The starting design was a nanobody of 124 residues, and the model could not place it with confidence anywhere on its target, the gamma subunit of mitochondrial ATP synthase (ATPC) from Arabidopsis thaliana. Every structure and every verdict on binding here was computed, and none was measured. Residues are numbered sequentially along each chain, without an antibody numbering scheme.

Target sequence: ISTQVVRNRMKSVKNIQKITKAMKMVAASKLRAVQGRAENSRGLWQPFTALLGDNPSIDVKKSVVVTLSSDKGLCGGINSTVVKVSRALYKLNAGPEKEVQFVIVGEKAKAIMFRDSKNDIVLSVTELNKNPLNYAQVSVLADDILKNVEFDALRIVYNKFHSVVAFLPTVSTVLSPEIIEKESEIGGKLGELDSYEIEGGETKGEILQNLAEFQFSCVMFNAVLENACSEMGARMSAMDSSSRNAGEMLDRLTLTYNRTRQASITTELIEIISGASALEAAK

Starting nanobody: EVQLVESGGGVVQPGRSLRLSCAASGFTFSDYAMHWVRQAPGKGLEWIGNIYYSGSTFYNPSLKSLVTISRDDSTNTLYLQMNSLRAEDTAIYYCARLPKYYSWGGSRLSFDYWGKGTLVTVSS

This is the structural model for those sequences.
């Protein structure tokens, strides 16, 4: 093994280390830009969700599973996890008179699910978070879903952000206005709505529709932000690990370089000594 | 090649009904969401509604009571049923294809193919 081969490999490993450190810092910057917004969006509409329902076990005839994934890899298991949960939801909710369809956000879940679930995918969107996420962008996606998909329950599958080393697979359920009305008659939850002042002369049905649409937009916004945070956190961890591995490899290559260089010097000295010995013996 | 050809337009009296057709070719029609859009003289484009390959339909709220969209995947044909036509419904009516898979941020939810349109004139 030549000293030059070792040196060239050291240069390659140094470049990999530099690149992964830069990718870690970019992911950290993106995480900081969105983390506070994700956390703040968690609580903003919880009272409306409690009022309108978020029952993941409700038995309905038509379920739509919204699977949130990333467009880029190198983010640990966040994409495989949401696909696994989405497939479990399909298995639990599909039946002879029950229909389950998928809405997929992100290239990674699309690629995985396209192979065996293509006919159940009714909408797929990539590049949602190419620019910083905002409510306007996510509300337009939510509106597209409401206009293009009929459902009794919409189940949003995402990775809720906990920390840069932890994410929690989560399912948030949003019910159609028709199901909300039916469940409120059984459970009495909409009685709290009746206690609020109604302005503008809108009917109860119109108010319920508007609240359900707003709930959905807010839940989607939170879910998209949470999943973006989890993606960036997982990418930071992956890049940190890759950088550390490159550093360890560089340390080992440095030892090999020094050993190889010492062996070359030793061999050269042996040849000099051997030549001198042969010359003396010949005398 | 992808082609969308609208037909069924013409002159019709107020209060009457009209059914427009859109013949599709050059692609697997059953895989795509299809839309109807119209443009009144001197006005911008107005989205009428759509129908997904699952059969789900969605309509512009201002037009919901007046229109019905259907599709026949065996004949690759998209339909628009319009009822109780008014003079303000005079427009060129287009069918358009929305890709089932799209990228956000470029041409968001862009129709990738359009028909040439069929003119509907509502007059006495």
């Amino acid at each position: 093994i030549s000293t030059q081969v070792v040196r060239n490999r050291m240069k390659s490993v140094k470049n990999i280390q530099k690149i992964t450190k830069a990718m870690k810092m970019v992911a950290a910057s993106k995480l900081r830009a969105v983390q506070g917004r994700a956390e703040n969006s968690r609580g903003l509409w919880q009272p409306f969700t409690a009022l309108l329902g978020d029952n993941p076990s409700i038995d309905v005839k038509k379920s739509v599973v919204v699977t949130l994934s990333s467009d880029k890899g190198l983010c640990g298991g966040i994409n495989s996890t949401v696909v696994k949960v989405s497939r479990a939801l399909y298995k639990l909710n599909a039946g002879p008179e029950k229909e389950v369809q998928f809405v997929i956000v992100g290239e990674k879940a699309k690629a995985i699910m396209f192979r065996d679930s293509k006919n159940d995918i009714v909408l797929s969107v990539t590049e949602l978070n190419k620019n910083p996420l905002n409510y306007a962008q996510v509300s337009v996606l939510a509106d597209d879903i409401l206009k293009n998909v009929e459902f009794d329950a919409l189940r949003i599958v995402y990775n809720k952000f906990h920390s840069v080393v932890a994410f929690l697979p989560t399912v948030s359920t949003v019910l159609s206005p028709e199901i909300i009305e039916k469940e409120s008659e059984i459970g009495g939850k909409l009685g709290e709505l009746d206690s609020y002042e109604i302005e503008g002369g809108e009917t109860k049905g119109e108010i319920l529709q508007n609240l359900a649409e707003f709930q959905f937009s807010c839940v989607m916004f939170n879910a998209v932000l949470e999943n973006a945070c989890s993606e960036m956190g997982a990418r930071m961890s992956a890049m940190d690990s890759s950088s550390r591995n490159a550093g360890e490899m560089l340390d080992r290559l440095t030892l090999t370089y020094n050993r190889t260089r010492q062996a070359s010097i030793t061999t050269e000295l042996i040849e000099i000594i051997s030549g001198a010995s042969a010359l003396e013996a010949a005398k | 090649e992808v082609q969308l050809v609208e037909s069924g337009g013409g002159v019709v009296q107020p209060g009457r009904s009209l059914r427009l057709s859109c013949a599709a070719s050059g692609f697997t029609f059953s895989d795509y969401a299809m839309h109807w859009v119209r443009q009144a003289p001197g006005k911008g484009l107005e989205w009428i509604g759509n129908i997904y390959y699952s059969g789900s339909t969605f309509y512009n709220p201002s037009l919901k009571s007046l229109v019905t969209i259907s599709r026949d995947d065996s004949t690759n044909t998209l339909y628009l049923q319009m009822n109780s036509l008014r003079a303000e419904d005079t427009a060129i009516y287009y069918c358009a294809r929305l890709p089932k898979y799209y990228s956000w941020g470029g041409s968001r939810l862009s129709f990738d193919y359009w028909g040439k349109g069929t003119l509907v004139t509502v007059s006495s």

Each trial altered the incumbent, meaning the best design so far, and was judged against it.

Trial 1 put proline in place of Gly105 and threonine in place of Ser107, both in CDR3, the binder's third antigen-binding loop. In summary, the predicted change was neutral, leaving the design as poor as before. Proline restricts a backbone that glycine leaves flexible, but neither version settled convincingly on the target, so there were no contacts to compare. Neither substitution was kept.

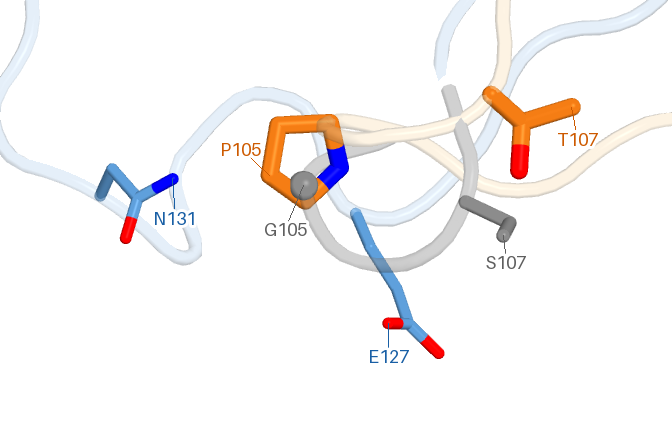
Proline in place of Gly105 and threonine in place of Ser107, with target Glu127 and Asn131; in close-ups, old side chains are gray, new ones orange and target residues blue. Here and below, any dashes link polar atoms that lie close in one sampled model; the text goes by what most predictions agree on, which may be fewer bonds.

Trial 2 put phenylalanine in place of Tyr53 in CDR2. In terms of predicted binding, this left the nanobody on par with the incumbent. The aromatic ring lost its hydroxyl, the placement stayed uncertain, and the starting design remained.

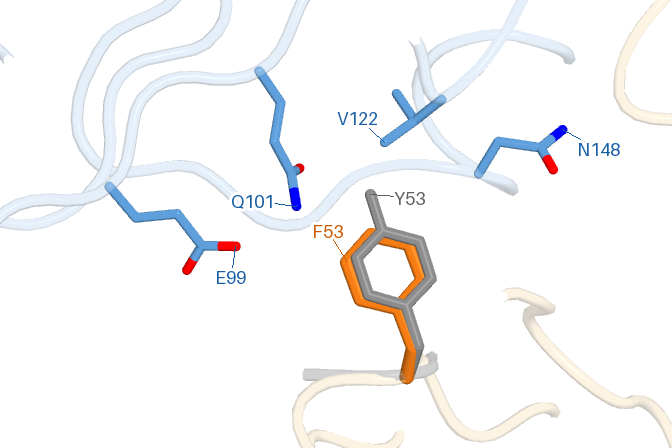
Phenylalanine in place of Tyr53, with the old binder laid onto the new pose and target Glu99, Gln101, Val122 and Asn148 drawn.

Trial 3 combined histidine in place of Tyr53, serine in place of Gly105 and threonine in place of Ser107. Modelled binding stayed at the same poor level. A smaller, more polar ring in CDR2 and modest additions to CDR3 still gave no dependable interface, and all were dropped.

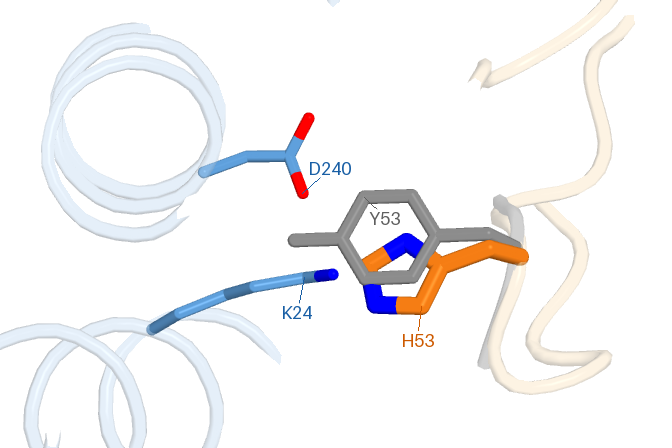
Histidine in place of Tyr53, with the old binder laid onto the new pose and target Lys24 and Asp240 drawn.

Trial 4 put tryptophan in place of Ala33 in CDR1, again with serine in place of Gly105 and threonine in place of Ser107. By the computation, this appeared to boost binding, and all three substitutions entered the incumbent. The placement was still too uncertain for contacts to explain the gain. Tryptophan offers far more surface than alanine, and the CDR3 pair had not helped alongside His53, but tryptophan was not tested alone, so the credit belonged to the combination.

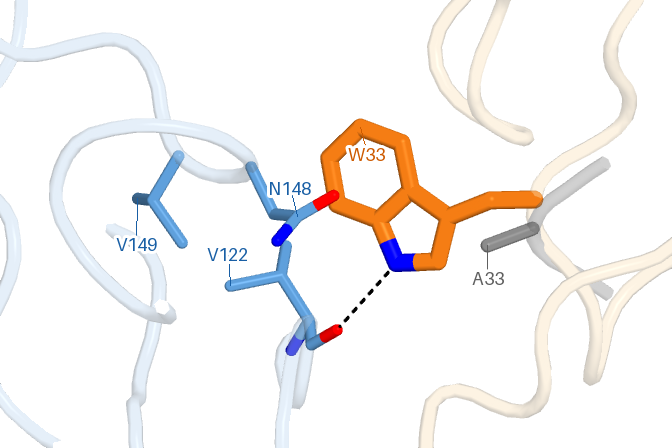
Tryptophan in place of Ala33, with target Val122, Asn148 and Val149.

Trial 5 put arginine in place of Ser103 in CDR3. The model suggested an affinity far higher than before, and arginine was carried forward. The nanobody now had a credible pose, in which Arg103 lay against Glu127, on a target loop, and formed a salt bridge with it. This was the only substitution, and the pairing of opposite charges plausibly helped fix CDR3 in position.

In that pose, the binder's Lys100 and Tyr102 made backbone hydrogen bonds along the target strand carrying Ser124 and Thr126, much as neighbouring strands do in a sheet. The binder's Trp33 rested on target Val122 and Asn148 and hydrogen-bonded to the Val122 backbone.

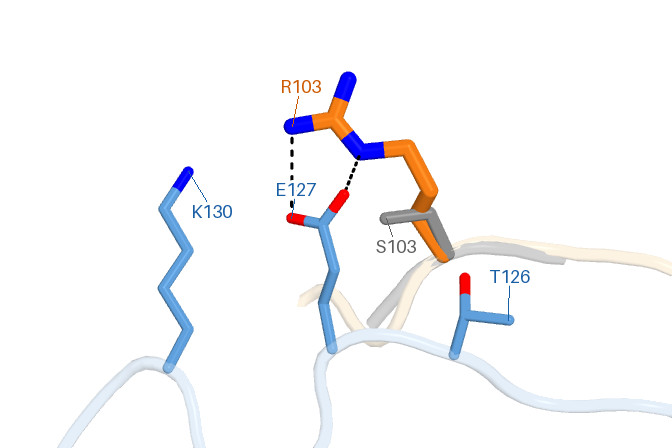
Arginine in place of Ser103, with target Thr126, Glu127 and Lys130.

Trial 6 put alanine in place of Trp33, serine in place of Pro99 and serine in place of Arg103. The prediction amounted to a large setback, and the incumbent stood. Alanine could not supply tryptophan's broad surface, serine could not form the salt bridge to target Glu127, and the pose became unreliable. Pro99, in CDR3, had only grazed target Leu123, although its rigidity may have shaped the loop. These effects could not be separated.

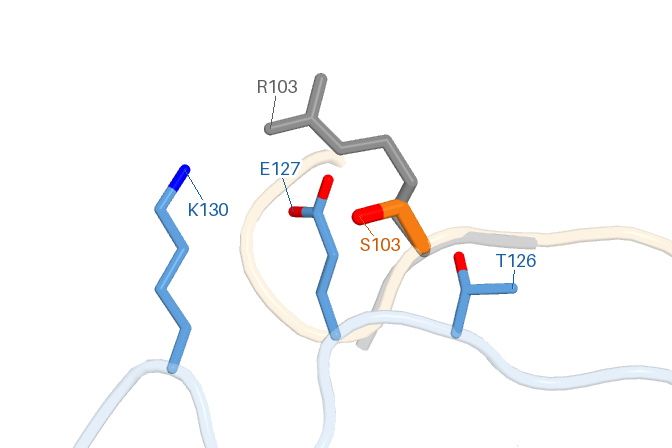
Serine in place of Arg103, with target Thr126, Glu127 and Lys130.

Trial 7 put alanine in place of Trp33, phenylalanine in place of Tyr102 and threonine in place of Arg103. For binding the target, the variant was predicted to be inferior to the incumbent, and it was set aside. Ala33 made no lasting contact, while Thr103 only brushed target Leu123 and Ser124, with the salt bridge gone.

The pose also moved. Tyr102 had lain on target Val125 and paired its backbone with Ser124 and Thr126, whereas Phe102 lay on Leu123 and Asn148 and paired with Val122 and Ser124. CDR3 had thus slid along the strand. The binder's Trp47 and Asn50 picked up target Lys147, apparently without making up for the losses.

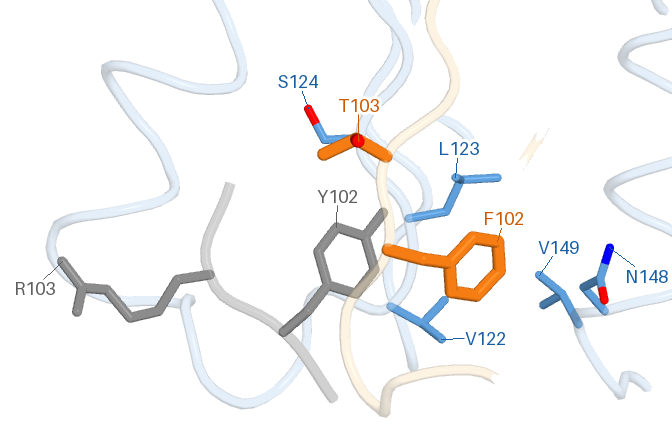
Phenylalanine in place of Tyr102 and threonine in place of Arg103, with the old binder laid onto the new pose and target Val122, Leu123, Ser124 and Asn148 drawn.

Trial 8 put glycine in place of Trp33, serine in place of Arg103 and tyrosine in place of Leu109. Computed binding was severely impaired, and nothing was kept. The tryptophan surface and the arginine charge again disappeared together, and no trustworthy pose remained. Leu109, in CDR3, had sat against target Asp144 and bonded to it through its own backbone. Whether the bulkier tyrosine added to the damage was unclear.

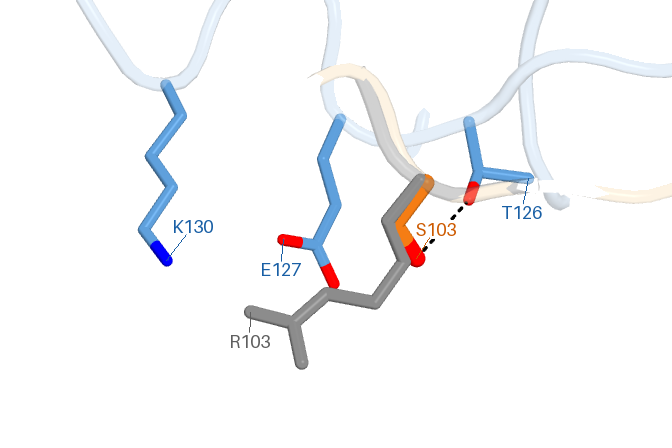
Serine in place of Arg103, shown with Thr126, Glu127 and Lys130 of the target.

Trial 9 put glutamate in place of Trp33, isoleucine in place of Tyr102 and tryptophan in place of Arg108. In the calculation, this appeared to compromise binding badly, so the incumbent stayed. Arg108, in CDR3, had lain against Val140 and Lys147 on a target helix and formed a salt bridge with Asp143, despite the like charge of that lysine. Tryptophan could not keep the bridge, glutamate may have been unwelcome near the helix's acidic residues, and isoleucine removed the ring beside target Val125. With no reliable pose for the variant, each explanation remained conjecture.

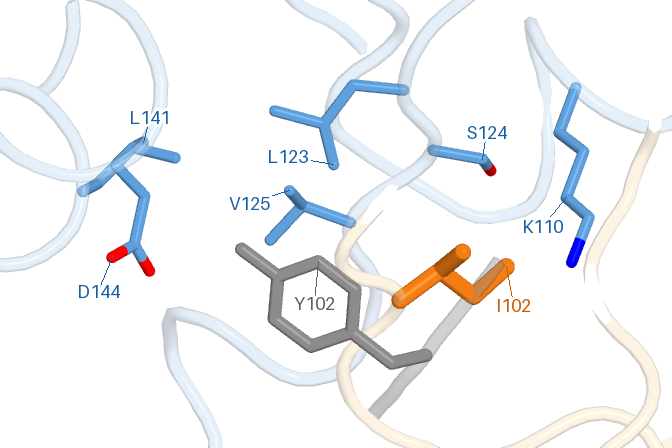
Isoleucine in place of Tyr102, with target Lys110, Leu123, Ser124, Val125, Leu141 and Asp144.

Trial 10 put serine in place of Trp33, phenylalanine in place of Leu98 and serine in place of Arg103. The model suggested a higher affinity than before, and this design became the incumbent. Near the base of CDR3, Leu98 had scarcely reached target Asn148, but in a shifted pose Phe98 pressed against Leu123, Asp144 and Asn148, spanning strand and helix. Ser33 gave up target Val122 while touching and hydrogen-bonding to Asn148. Ser103 traded the salt bridge for a hydrogen bond to target Thr126.

Elsewhere, the binder's His35 bonded to target Asn148 and joined framework Trp47 against Lys147, while binder Tyr52 and Phe58 left target Val122 and Glu150, respectively. Removing Trp33 and Arg103 had gone badly in trials 6 and 8, so their value seemed to depend on context. Perhaps a small polar residue at 33 and a larger ring at 98 together allowed a different fit against the helix.

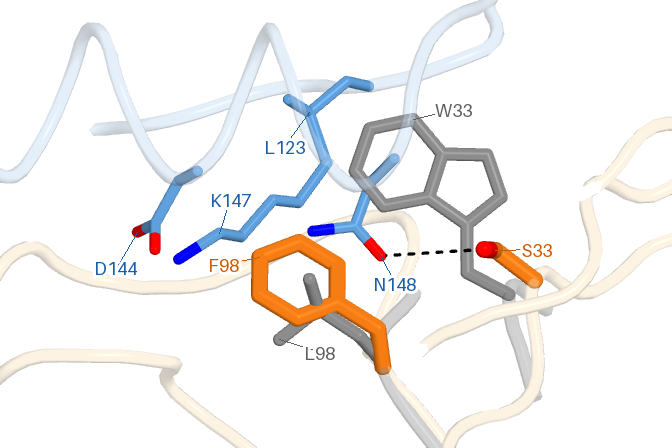
Serine in place of Trp33 and phenylalanine in place of Leu98, with the old binder laid onto the new pose and target Leu123, Asp144, Lys147 and Asn148 drawn.

Trial 11 put alanine in place of Ser33, lysine in place of Ser54 and leucine in place of Phe98. Overall, this was a large predicted setback, and it was discarded. Ala33, lacking a hydroxyl, held no steady contact, Leu98 only skimmed target Asn148, and the binder's His35 lost its hold on Lys147 and Asn148. In CDR2, Lys54 replaced a hydrogen bond to target Glu150 with a salt bridge to target Glu99, which apparently could not offset the loosening at the helix.

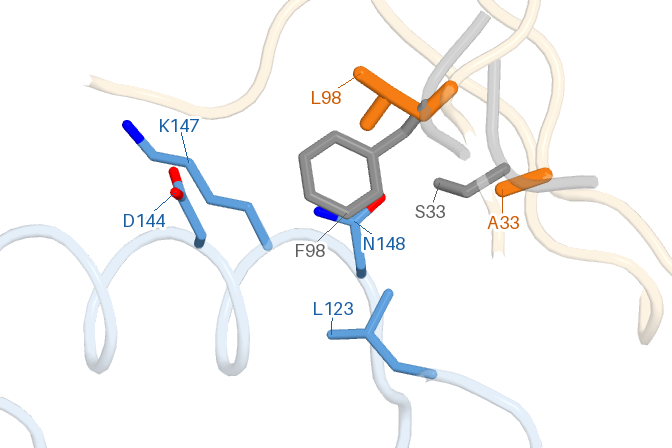
Leucine in place of Phe98 and alanine in place of Ser33, with target Leu123, Asp144, Lys147 and Asn148.

Trial 12 put alanine in place of Ser33, leucine in place of Phe98 and proline in place of Thr107. In expected binding, the variant was far inferior to the incumbent, which was retained. The hydroxyl and ring that had met target Asn148 were gone, and the nanobody could no longer be placed with confidence. Thr107 had made only glancing contact with target Val140, so any harm from proline more likely came through the shape of the loop.

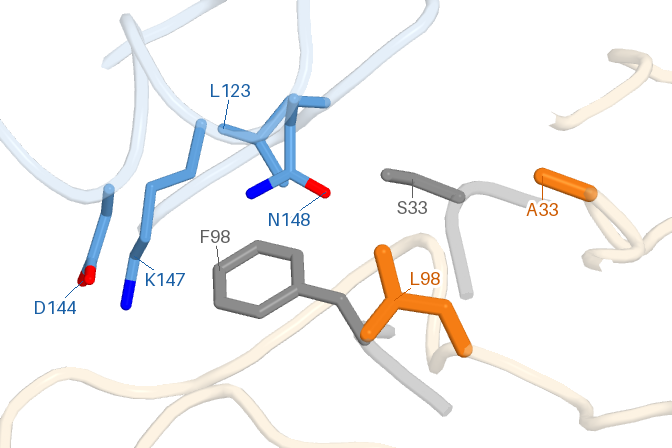
Target Leu123, Asp144, Lys147 and Asn148, with leucine in place of the binder's Phe98 and alanine in place of its Ser33.

Trial 13 put alanine in place of Ser33, tyrosine in place of Asn50 and leucine in place of Phe98. Predicted binding was greatly impaired, and the variant was dropped. Asn50, in CDR2, had hydrogen-bonded to the backbone of target Lys147, whereas tyrosine merely brushed the stretch from Lys147 to Glu150. Ala33 again had no steady partner, and Leu98 kept target Asn148 but lost Leu123 and Asp144. The binder's His35 and Trp47 also let go of the helix, and new contacts from its Tyr52, Lys100 and Arg108 did not appear to compensate. Trials 11 to 13 together pointed to Ser33 and Phe98 as a pair, without showing which mattered more.

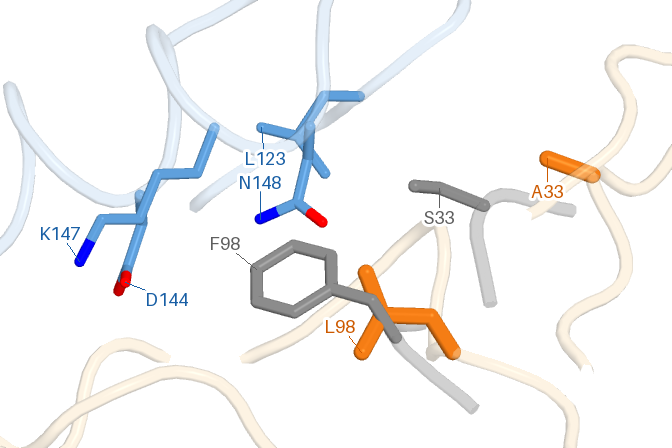
Alanine in place of Ser33 and leucine in place of Phe98, drawn with target Leu123, Asp144, Lys147 and Asn148.

Trial 14 put methionine in place of Trp104 in CDR3. The model left affinity about where it was, and tryptophan stayed. Methionine kept the contacts with target Val125, Leu128 and Val140 and the backbone pairing with Thr126, but did not reach Gln137 or Leu141. Other contacts were exchanged: binder Ser103 gained a hydrogen bond to target Glu127, for example, while binder His35 and Phe58 came away from Lys147. A flexible hydrophobic side chain seemed able to cover enough of this largely nonpolar patch.

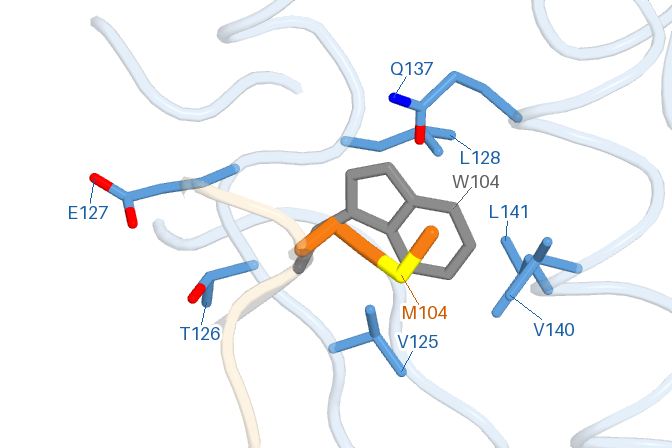
Methionine in place of Trp104, with target Val125, Thr126, Glu127, Leu128, Gln137, Val140 and Leu141.

The best design overall was the one from trial 10. Relative to the start, it carried serine in place of Ala33, phenylalanine in place of Leu98, serine in place of Gly105 and threonine in place of Ser107. Its predicted binding was far better than the starting design's, and its interface was modelled with moderate confidence.

Final nanobody: EVQLVESGGGVVQPGRSLRLSCAASGFTFSDYSMHWVRQAPGKGLEWIGNIYYSGSTFYNPSLKSLVTISRDDSTNTLYLQMNSLRAEDTAIYYCARFPKYYSWSGTRLSFDYWGKGTLVTVSS

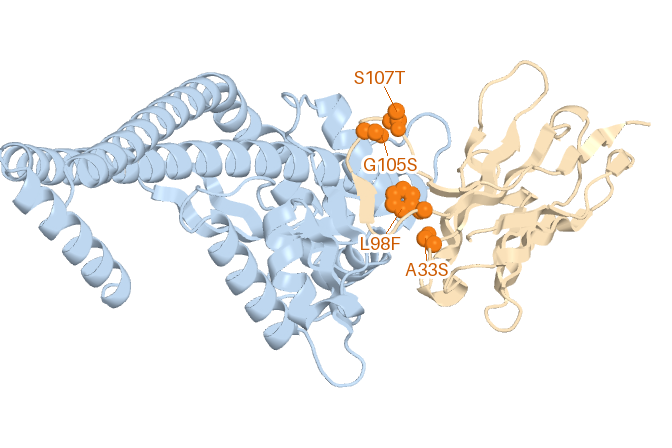
The whole final complex, with the target pale blue, the binder pale orange and the side chains that differ from the start as orange spheres.

The predictions favored a binder that held both the target strand from Leu123 to Thr126 and the helix from Gln137 to Asn148. Along the strand, this meant backbone pairing from binder positions 100, 102 and 104, with tyrosine at 102 and a sizeable hydrophobic side chain at 104, where tryptophan and methionine served about equally. At the helix, they favored a small hydrogen-bonding residue at 33 together with an aromatic ring at 98, both meeting target Asn148. Around that pair, the binder's His35, Trp47 and Asn50 engaged target Lys147, its positive Arg108 paired with Asp143, and its Ser54 and Ser56 bonded to Glu150, though none of these was tested alone. Position 103 depended on the pose, with arginine reaching target Glu127 in the earlier one and serine bonding to Thr126 in the final one.

The predictions argued against alanine at 33 combined with leucine at 98, and against substitutions that together shifted the strand pairing or stripped away anchoring side chains without supplying others. New contacts at the rim did not rescue a design that had loosened its modelled grip around target Lys147 and Asn148.